# A nanobody interface on an addiction module antidote protein

The surface covered by the nanobody comprised a largely hydrophobic group of helical side chains, an adjoining loop, and an extended segment near the C-terminus. It belonged to an addiction module antidote protein from unclassified Betaproteobacteria.

Target sequence: MAAAYLEAAIEDGDQGALMMALRHVAQAQGGVAEIARRSHLSREATYRMLSKDGNPELRSFTALLAGAGLRLSVRPMESRVKKAA

Starting nanobody sequence: EVQLVESGGGVVQPGGSLRLSCAASGFTFTGYITYWYRQAAGIERELIALIIFNFLTDYVDSVKGRFTISRDNSENTMYLQMNSLRAEDTGLYYCAAERISLTGADPPLYWGQGTLVTVSS

Structure prediction before any mutation:
């Protein structure tokens, strides 16, 4: 399963390995372009992030996981909710 | 036994700097999301910074550009570098941790006991 595969990469603690593992998940699920579409990210940005040197921001990482059918649970920042008004 | 122990708090003048540490025992940070919260007297505890793995970070707007969260997984320690401190930064600073979940589960949050930061002239 994609979750178990990614969890193993997480335990390694290597950023490049984690981004490559997520690339492999994307390839298994219809390709990097398909994951970009599901995640509402540009194809160019997605290819860069899913590489050994990828360094995504948290929002992009969370979106990539969602595109792959996963959900990272993170505690919310209060000020973002207030600023939406 | 799981424990989080904060240190590095103290009294500092406005404009000064402090570096807080949070050391974990009974588990390793590698598989966890870790957070800094703070609580001023009479106010609800607020999340101010978080780090996932050792590179994915986020901050509340009031501390962006002044505070830097970091983590050294080999030392099992998280840090908060606080620069350009202001009186409103005074409060009790807490370290918190939760296991990473990719399924949307909401695991329990572990808490430290807090370290006091006082910013006064």
């Amino acid at each position: 399963m994609a979750a178990a595969y990614l969890e193993a990469a997480i335990e390694d603690g290597d950023q490049g390995a984690l981004m490559m593992a997520l690339r492999h998940v994307a390839q298994a699920q219809g390709g990097v372009a398909e994951i970009a579409r599901r995640s509402h990210l540009s194809r160019e940005a997605t290819y860069r992030m899913l590489s050994k040197d990828g360094n995504p921001e948290l929002r992009s990482f969370t979106a990539l996981l969602a595109g792959a059918g996963l959900r990272l649970s993170v505690r919310p920042m209060e000020s973002r909710v207030k600023k939406a008004a | 036994e799981v424990q989080l122990v904060e240190s590095g708090g103290g009294v500092v003048q406005p404009g000064g700097s402090l570096r807080l540490s949070c050391a974990a025992s009974g588990f390793t940070f590698t598989g966890y999301i870790t957070y800094w919260y703070r609580q001023a007297a009479g106010i609800e505890r607020e999340l101010i910074a978080l780090i996932i793995f050792n590179f994915l970070t986020d901050y509340v707007d009031s501390v962006k550009g002044r505070f830097t969260i970091s983590r050294d997984n080999s030392e099992n320690t998280m840090y908060l570098q606080m620069n350009s401190l202001r009186a409103e930064d005074t409060g009790l600073y807490y370290c918190a941790a939760e296991r990473i979940s990719l399924t949307g589960a909401d695991p329990p949050l572990y808490w430290g006991q807090g370290t006091l930061v006082t910013v006064s002239s």

All structures were computed, and each effect on binding was a prediction drawn from the modelled interface rather than a measurement. Each mutant was built from and compared with the working design, the best variant up to that point. Numbering runs sequentially along each chain and follows no antibody scheme. Target residues are identified as such, and all others belong to the binder.

## CDR2 and CDR3 at the helical surface

The first mutant was F53->L/D106->W. F53 in CDR2 had rested on target I10 and L18, while D106 in CDR3 had only grazed target S73. With both replacements made, the nanobody was predicted to bind better, and this became the working design. L53 retained the contact with target I10, and W106 lay along target S73, V74 and R75. The broad indole ring plausibly covered this segment better than a small carboxylate, although neither replacement was tested alone.

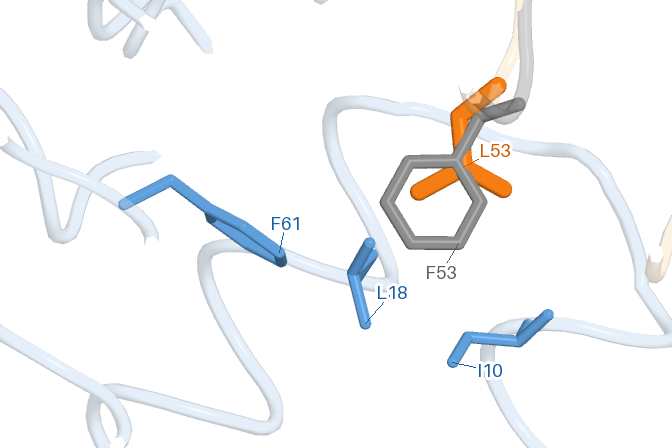
F53->L beside target I10, L18 and F61, with the old side chain in gray, the new one in orange and target residues in blue. Here and below, any dashes link polar atoms that lie close in one sampled model; the text goes by what most predictions agree on, which may be fewer bonds.

L56->V shortened a CDR2 side chain that had packed against target L58 and F61. Following this replacement, the target was expected to be bound less well than by the working design. V56 reached the same partners and its neighbours gained contacts, but L53 lost target I10. A shorter side chain, branched close to the backbone, may have changed how the loop was seated.

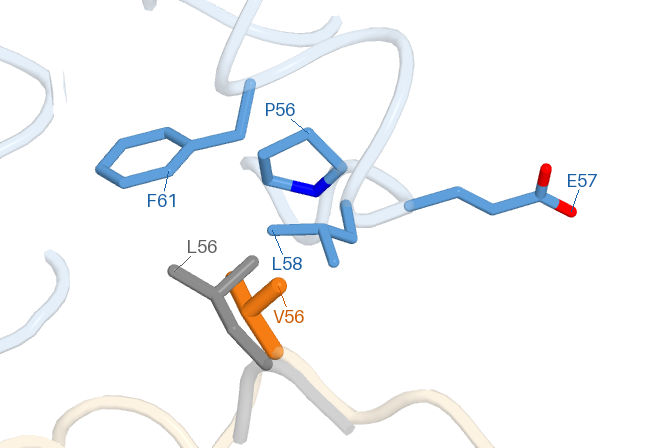
L56->V with target P56, E57, L58 and F61.

In CDR3, I100->V trimmed a residue that lay against target I10. Adding it made predicted binding tighter, and it was carried forward. V100 kept that contact, while L50, I52 and L53 gained contacts with target L58, L72 and G13, respectively. Removing one methyl group perhaps allowed CDR2 to settle closer.

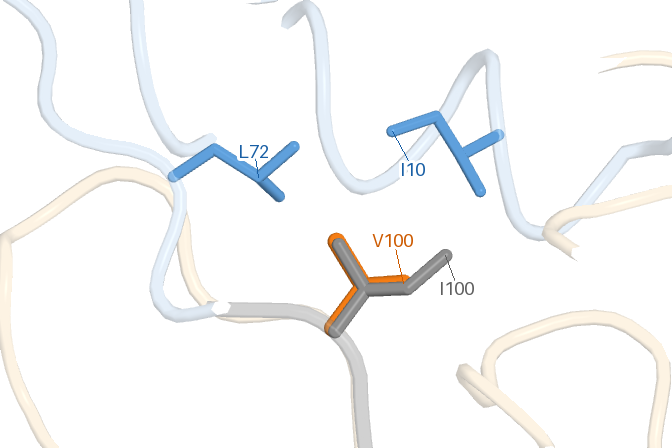
I100->V with target I10 and L72.

## CDR3 and the extended segment

E98->P replaced a CDR3 glutamate that had formed a salt bridge with target R75. With proline there, the nanobody was predicted to bind far worse. No reliable binding mode emerged, so the new contacts were unknown. Proline restricts the backbone and lacks an amide hydrogen, and may have distorted the base of the loop.

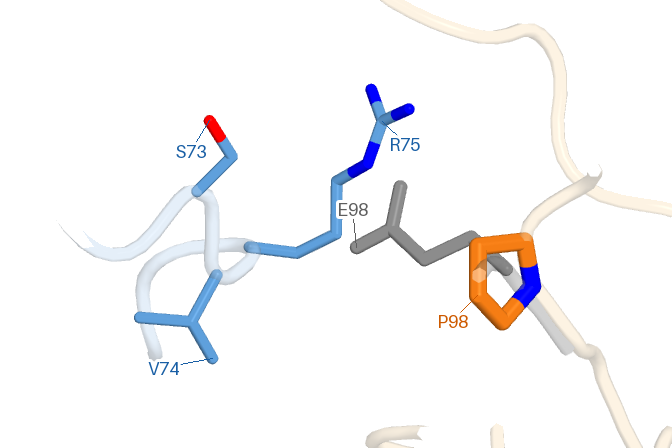
E98->P, laid onto the earlier design's pose, with target S73, V74 and R75.

S101->Q/G104->Y enlarged two CDR3 residues whose backbones had hydrogen-bonded to those of target S73 and R71, respectively. After these replacements, the target was expected to be held less well than by the working design. Both bonds disappeared, leaving only glancing contacts. Main-chain pairing requires close approach, which one or both larger residues probably hindered.

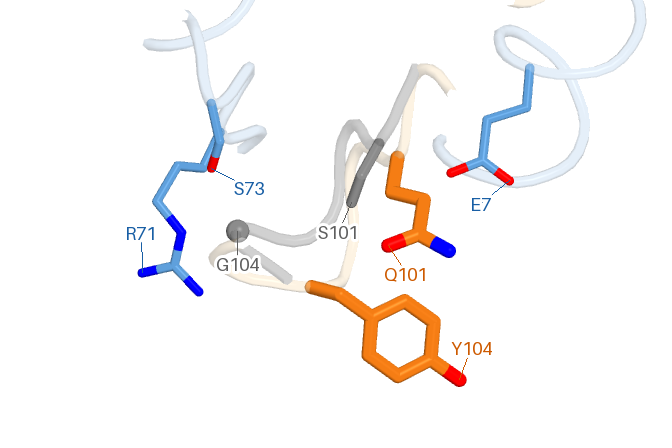
S101->Q/G104->Y with target E7, R71 and S73.

G31->S/S101->T altered a CDR1 glycine that had brushed target I10 and E11, together with the serine paired to target S73. Adding the pair weakened computed binding. S31 packed against target E11, and T101 kept its backbone bond while adding another hydrogen bond to target S73. However, L50, I52 and L102 lost their respective contacts with target L58, L72 and L65, suggesting that the local gains came at the expense of hydrophobic packing.

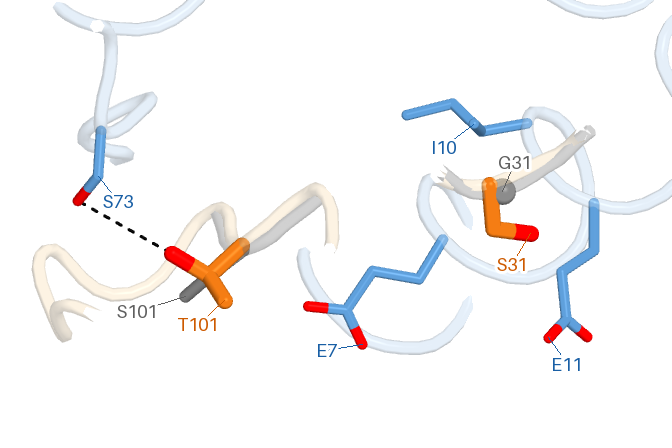
G31->S/S101->T with target E7, I10, E11 and S73.

## The flank of CDR2 and adjoining CDR3 positions

Y59->M changed a CDR2 residue in marginal contact with target M77. With this replacement, the nanobody was predicted to bind about equally well, and the working design kept its tyrosine. M59 was just as peripheral, consistent with a position that contributed little to the interface.

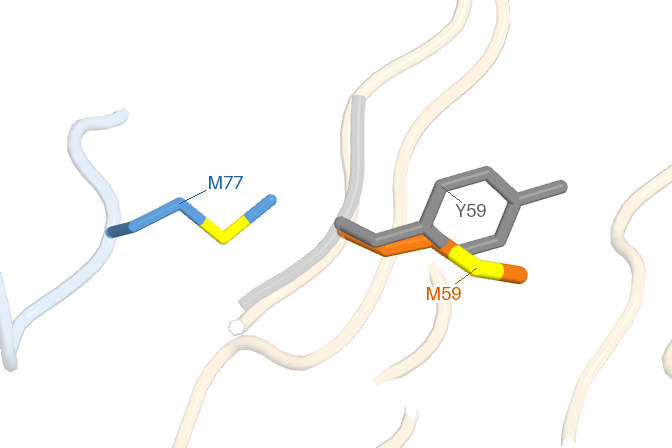
Y59->M with target M77.

In N54->V/L56->I, the original asparagine had scarcely reached target Q15, whereas the leucine had sat against target P56, L58 and F61. Following the change, the target was expected to be bound far less well than by the working design. Both positions kept their partners and D58 gained target L58, but I52 lost target L72 and L53 lost target G13. As with valine, β-branching at position 56 may have shifted the loop, though V54 could also have been responsible.

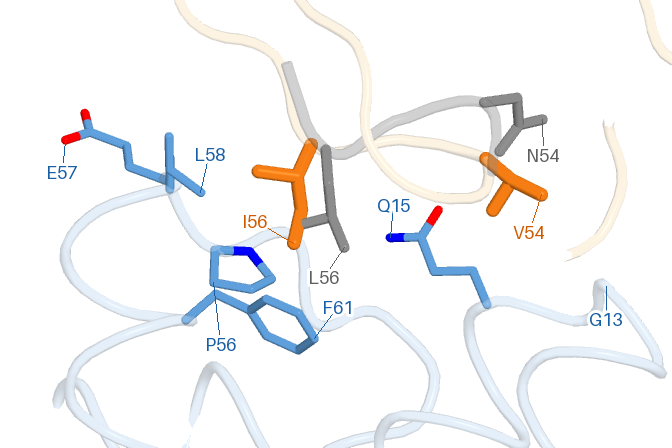
N54->V/L56->I with target G13, Q15, P56, E57, L58 and F61.

D58->P/S101->H replaced an aspartate that had touched target M77 and formed a salt bridge with target R80, along with the serine bonded to target S73. Introducing both made predicted binding much weaker. H101 preserved the backbone bond, but P58 exchanged the aspartate's partners for target L58, and nearby contacts rearranged. Proline may have reshaped CDR2, although its effect could not be separated from the lost charge or the bulk of histidine.

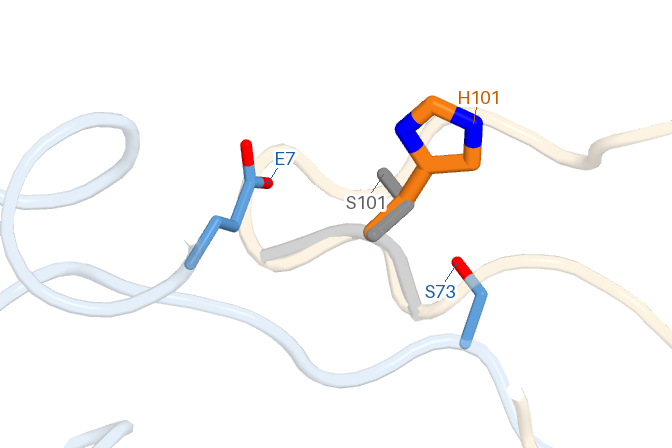
S101->H with target E7 and S73.

T57->D/E98->S involved a threonine that had grazed target L58 and the glutamate paired with target R75. With both replacements made, the nanobody was predicted to bind better, and the mutant became the working design. D57 remained marginal, while S98 hydrogen-bonded to target R75. New hydrogen bonds joined the P107 backbone to target R75 and T30 to the backbone of target E11, although L50 lost target L58. The salt bridge thus appeared dispensable. Serine may have left the arginine room to reach the CDR3 backbone, but neither replacement was isolated.

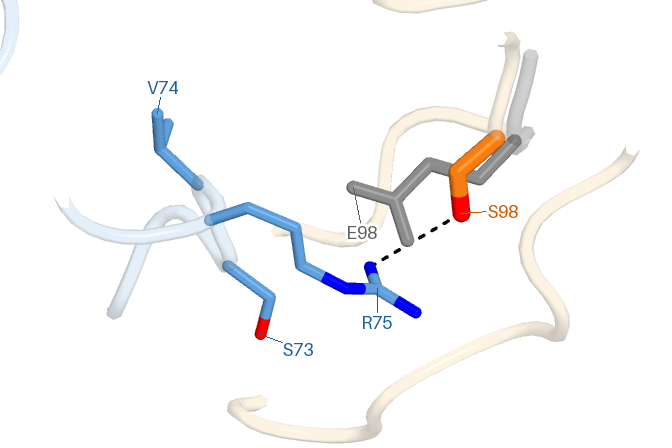
E98->S with target S73, V74 and R75.

## The tip of CDR2

T30->R/L56->T changed the CDR1 threonine that had packed against and bonded to target E11, and the leucine resting on target P56, L58 and F61. After this change, the target was expected to be bound far more poorly than by the working design. The nanobody could not be placed with confidence. Threonine, both polar and β-branched, seemed ill suited to the hydrophobic site, though R30 may have contributed.

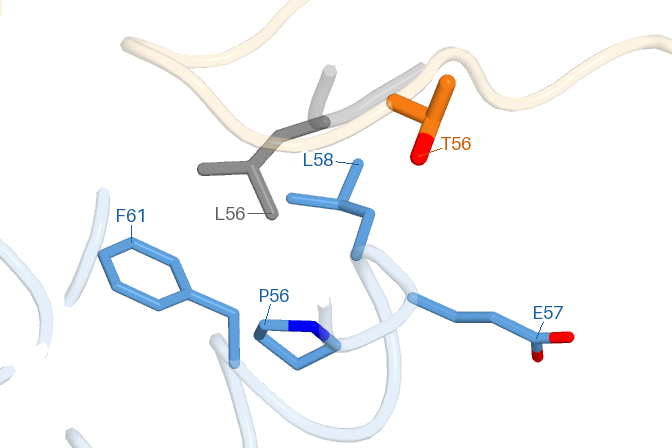
L56->T, laid onto the earlier design's pose, with target P56, E57, L58 and F61.

F55->M removed an aromatic ring that had lain against target Q15 and P56. Introducing methionine weakened modelled binding. M55 kept target Q15 but touched target N55 in place of target P56. Aromatic faces pack well against proline rings, and the flexible chain probably could not reproduce that fit.

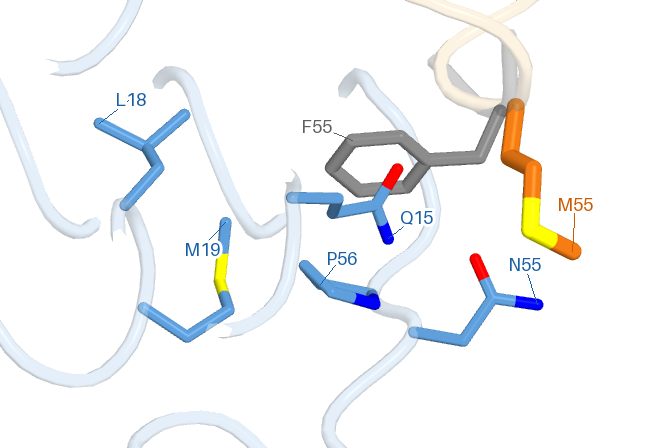
F55->M with target Q15, L18, M19, N55 and P56.

F55->I/L56->K replaced neighbours that together had covered target Q15, P56, L58 and F61. With both changed, the nanobody was predicted to bind far worse, and its orientation on the target became uncertain. Loss of the ring and placement of a charge against nonpolar side chains were both plausible causes.

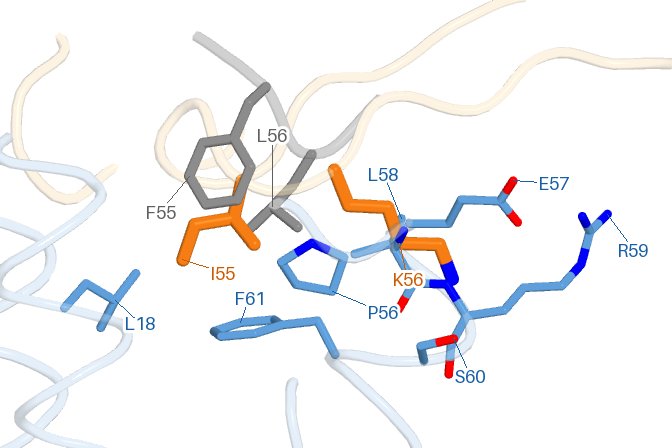
F55->I/L56->K, laid onto the earlier design's pose, with target L18 and P56 through F61.

## CDR1 and the CDR3 loop

In Y35->N/L102->F, the original CDR1 tyrosine had packed against target R75 and hydrogen-bonded to its backbone. The CDR3 leucine had nestled among target A3, L6, E7, L65 and L72, with its backbone bonded to target E7 and R71. Following these replacements, the target was expected to be bound far less well than by the working design. No dependable complex was obtained. Asparagine may have been too short to replace tyrosine, or phenylalanine too bulky for the leucine's pocket.

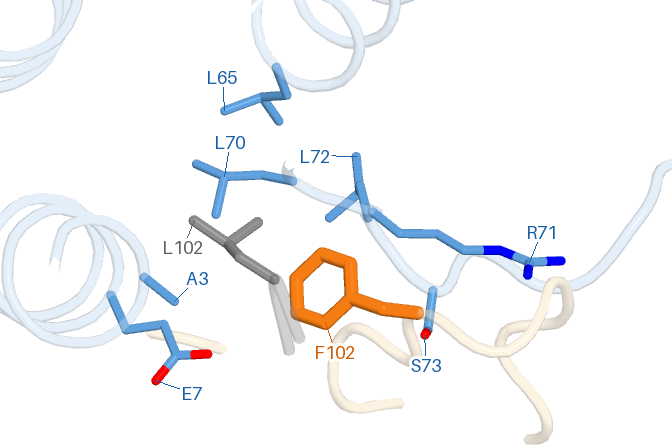
L102->F, laid onto the earlier design's pose, with target A3, E7, L65 and L70 through S73.

T30->R/L109->Y altered the threonine at target E11 and a CDR3 leucine that had flanked target R75. Adding the pair made predicted binding weaker. R30 retained the threonine's contacts and also bonded to the backbone of target D12. Y109, however, found no stable partner, and Y35 and P107 both lost their hold on target R75. Disruption around that arginine seemed the likelier cause.

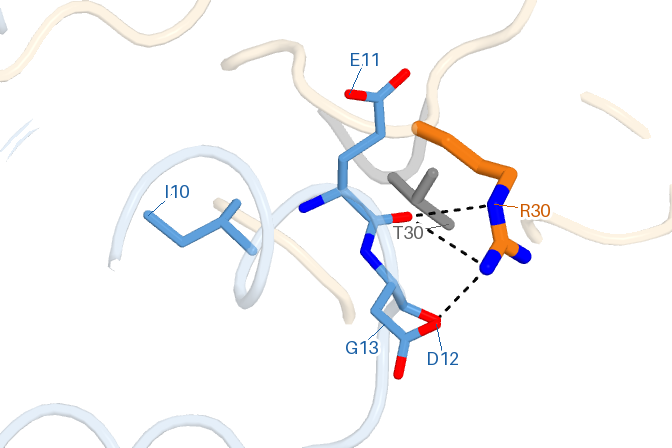
T30->R with target I10, E11, D12 and G13.

Y35->W changed only the tyrosine that had engaged target R75 through packing and a hydrogen bond. With tryptophan there, the nanobody was predicted to bind far worse, and no trustworthy pose resulted. The larger ring lacks the phenolic hydroxyl, so both fit and hydrogen bonding may have suffered.

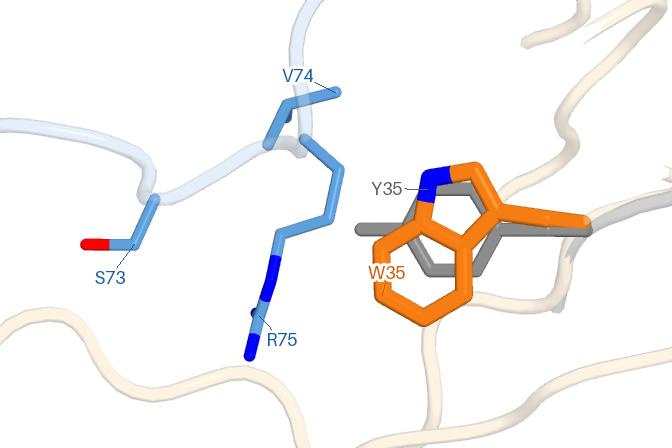
Y35->W, laid onto the earlier design's pose, with target S73, V74 and R75.

S98->G/P108->L replaced the serine hydrogen-bonded to target R75 and a proline that had lightly touched the same residue. After this change, the target was expected to be held far more weakly than by the working design. Neither new residue made a persistent contact, and P107 lost its bond to target R75, although R99 gained target E11 and G104 gained target S73. Adding a glycine and removing a proline could each have loosened CDR3.

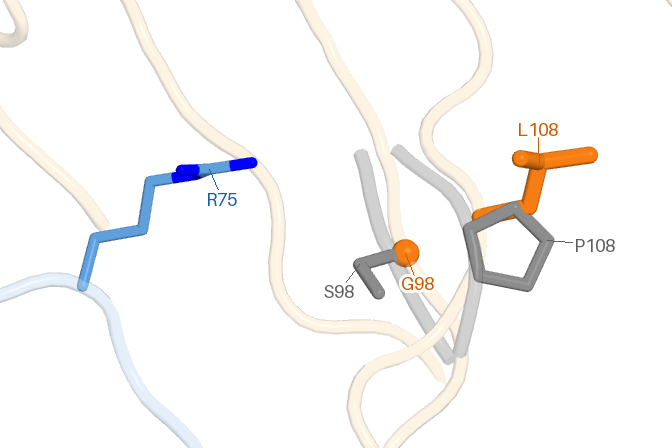
S98->G/P108->L with target R75.

## The interface as a whole

The best design in the series carried F53->L/T57->D/E98->S/I100->V/D106->W. Its interface was modelled with confidence, and it was predicted to bind far better than the starting nanobody.

Final nanobody sequence: EVQLVESGGGVVQPGGSLRLSCAASGFTFTGYITYWYRQAAGIERELIALIILNFLDDYVDSVKGRFTISRDNSENTMYLQMNSLRAEDTGLYYCAASRVSLTGAWPPLYWGQGTLVTVSS

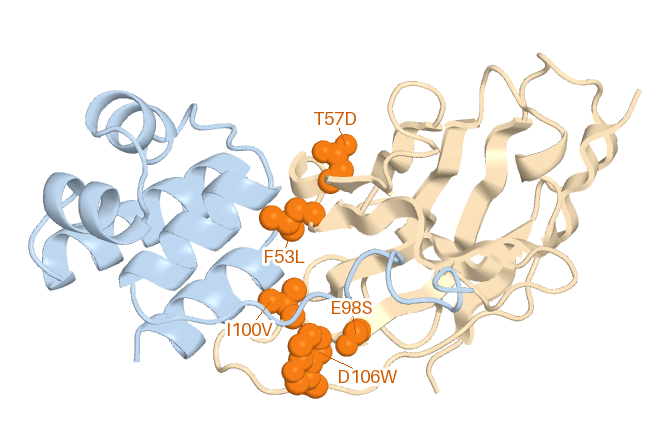
The final complex, with the target in pale blue, the binder in pale orange and side chains that differ from the start as orange spheres.

On the helices and adjoining loop, the predictions favored hydrophobic side chains of particular shapes: valine at position 100 against target I10, phenylalanine at 55 against target P56, and leucine at 56 against target L58 and F61. Leucine at 102 linked the helices to the extended segment. Along that segment, the favored arrangement used small residues at 101 and 104 for backbone pairing and surrounded target R75 with Y35, S98, W106, P107 and L109. L53 with W106, and D57 with S98, were supported only as pairs, while position 59 tolerated methionine.

The predictions argued against β-branched or charged residues at 56, proline at 98, and loss of Y35 or F55. They also disfavored proline at 58, glycine at 98 and greater bulk at 101, 102, 104 or 109, although this evidence, like much of that at 56, came from double mutants. Overall, they favored preserving the hydrophobic fit, the backbone pairing and the enclosure of target R75 over adding polar contacts at their expense.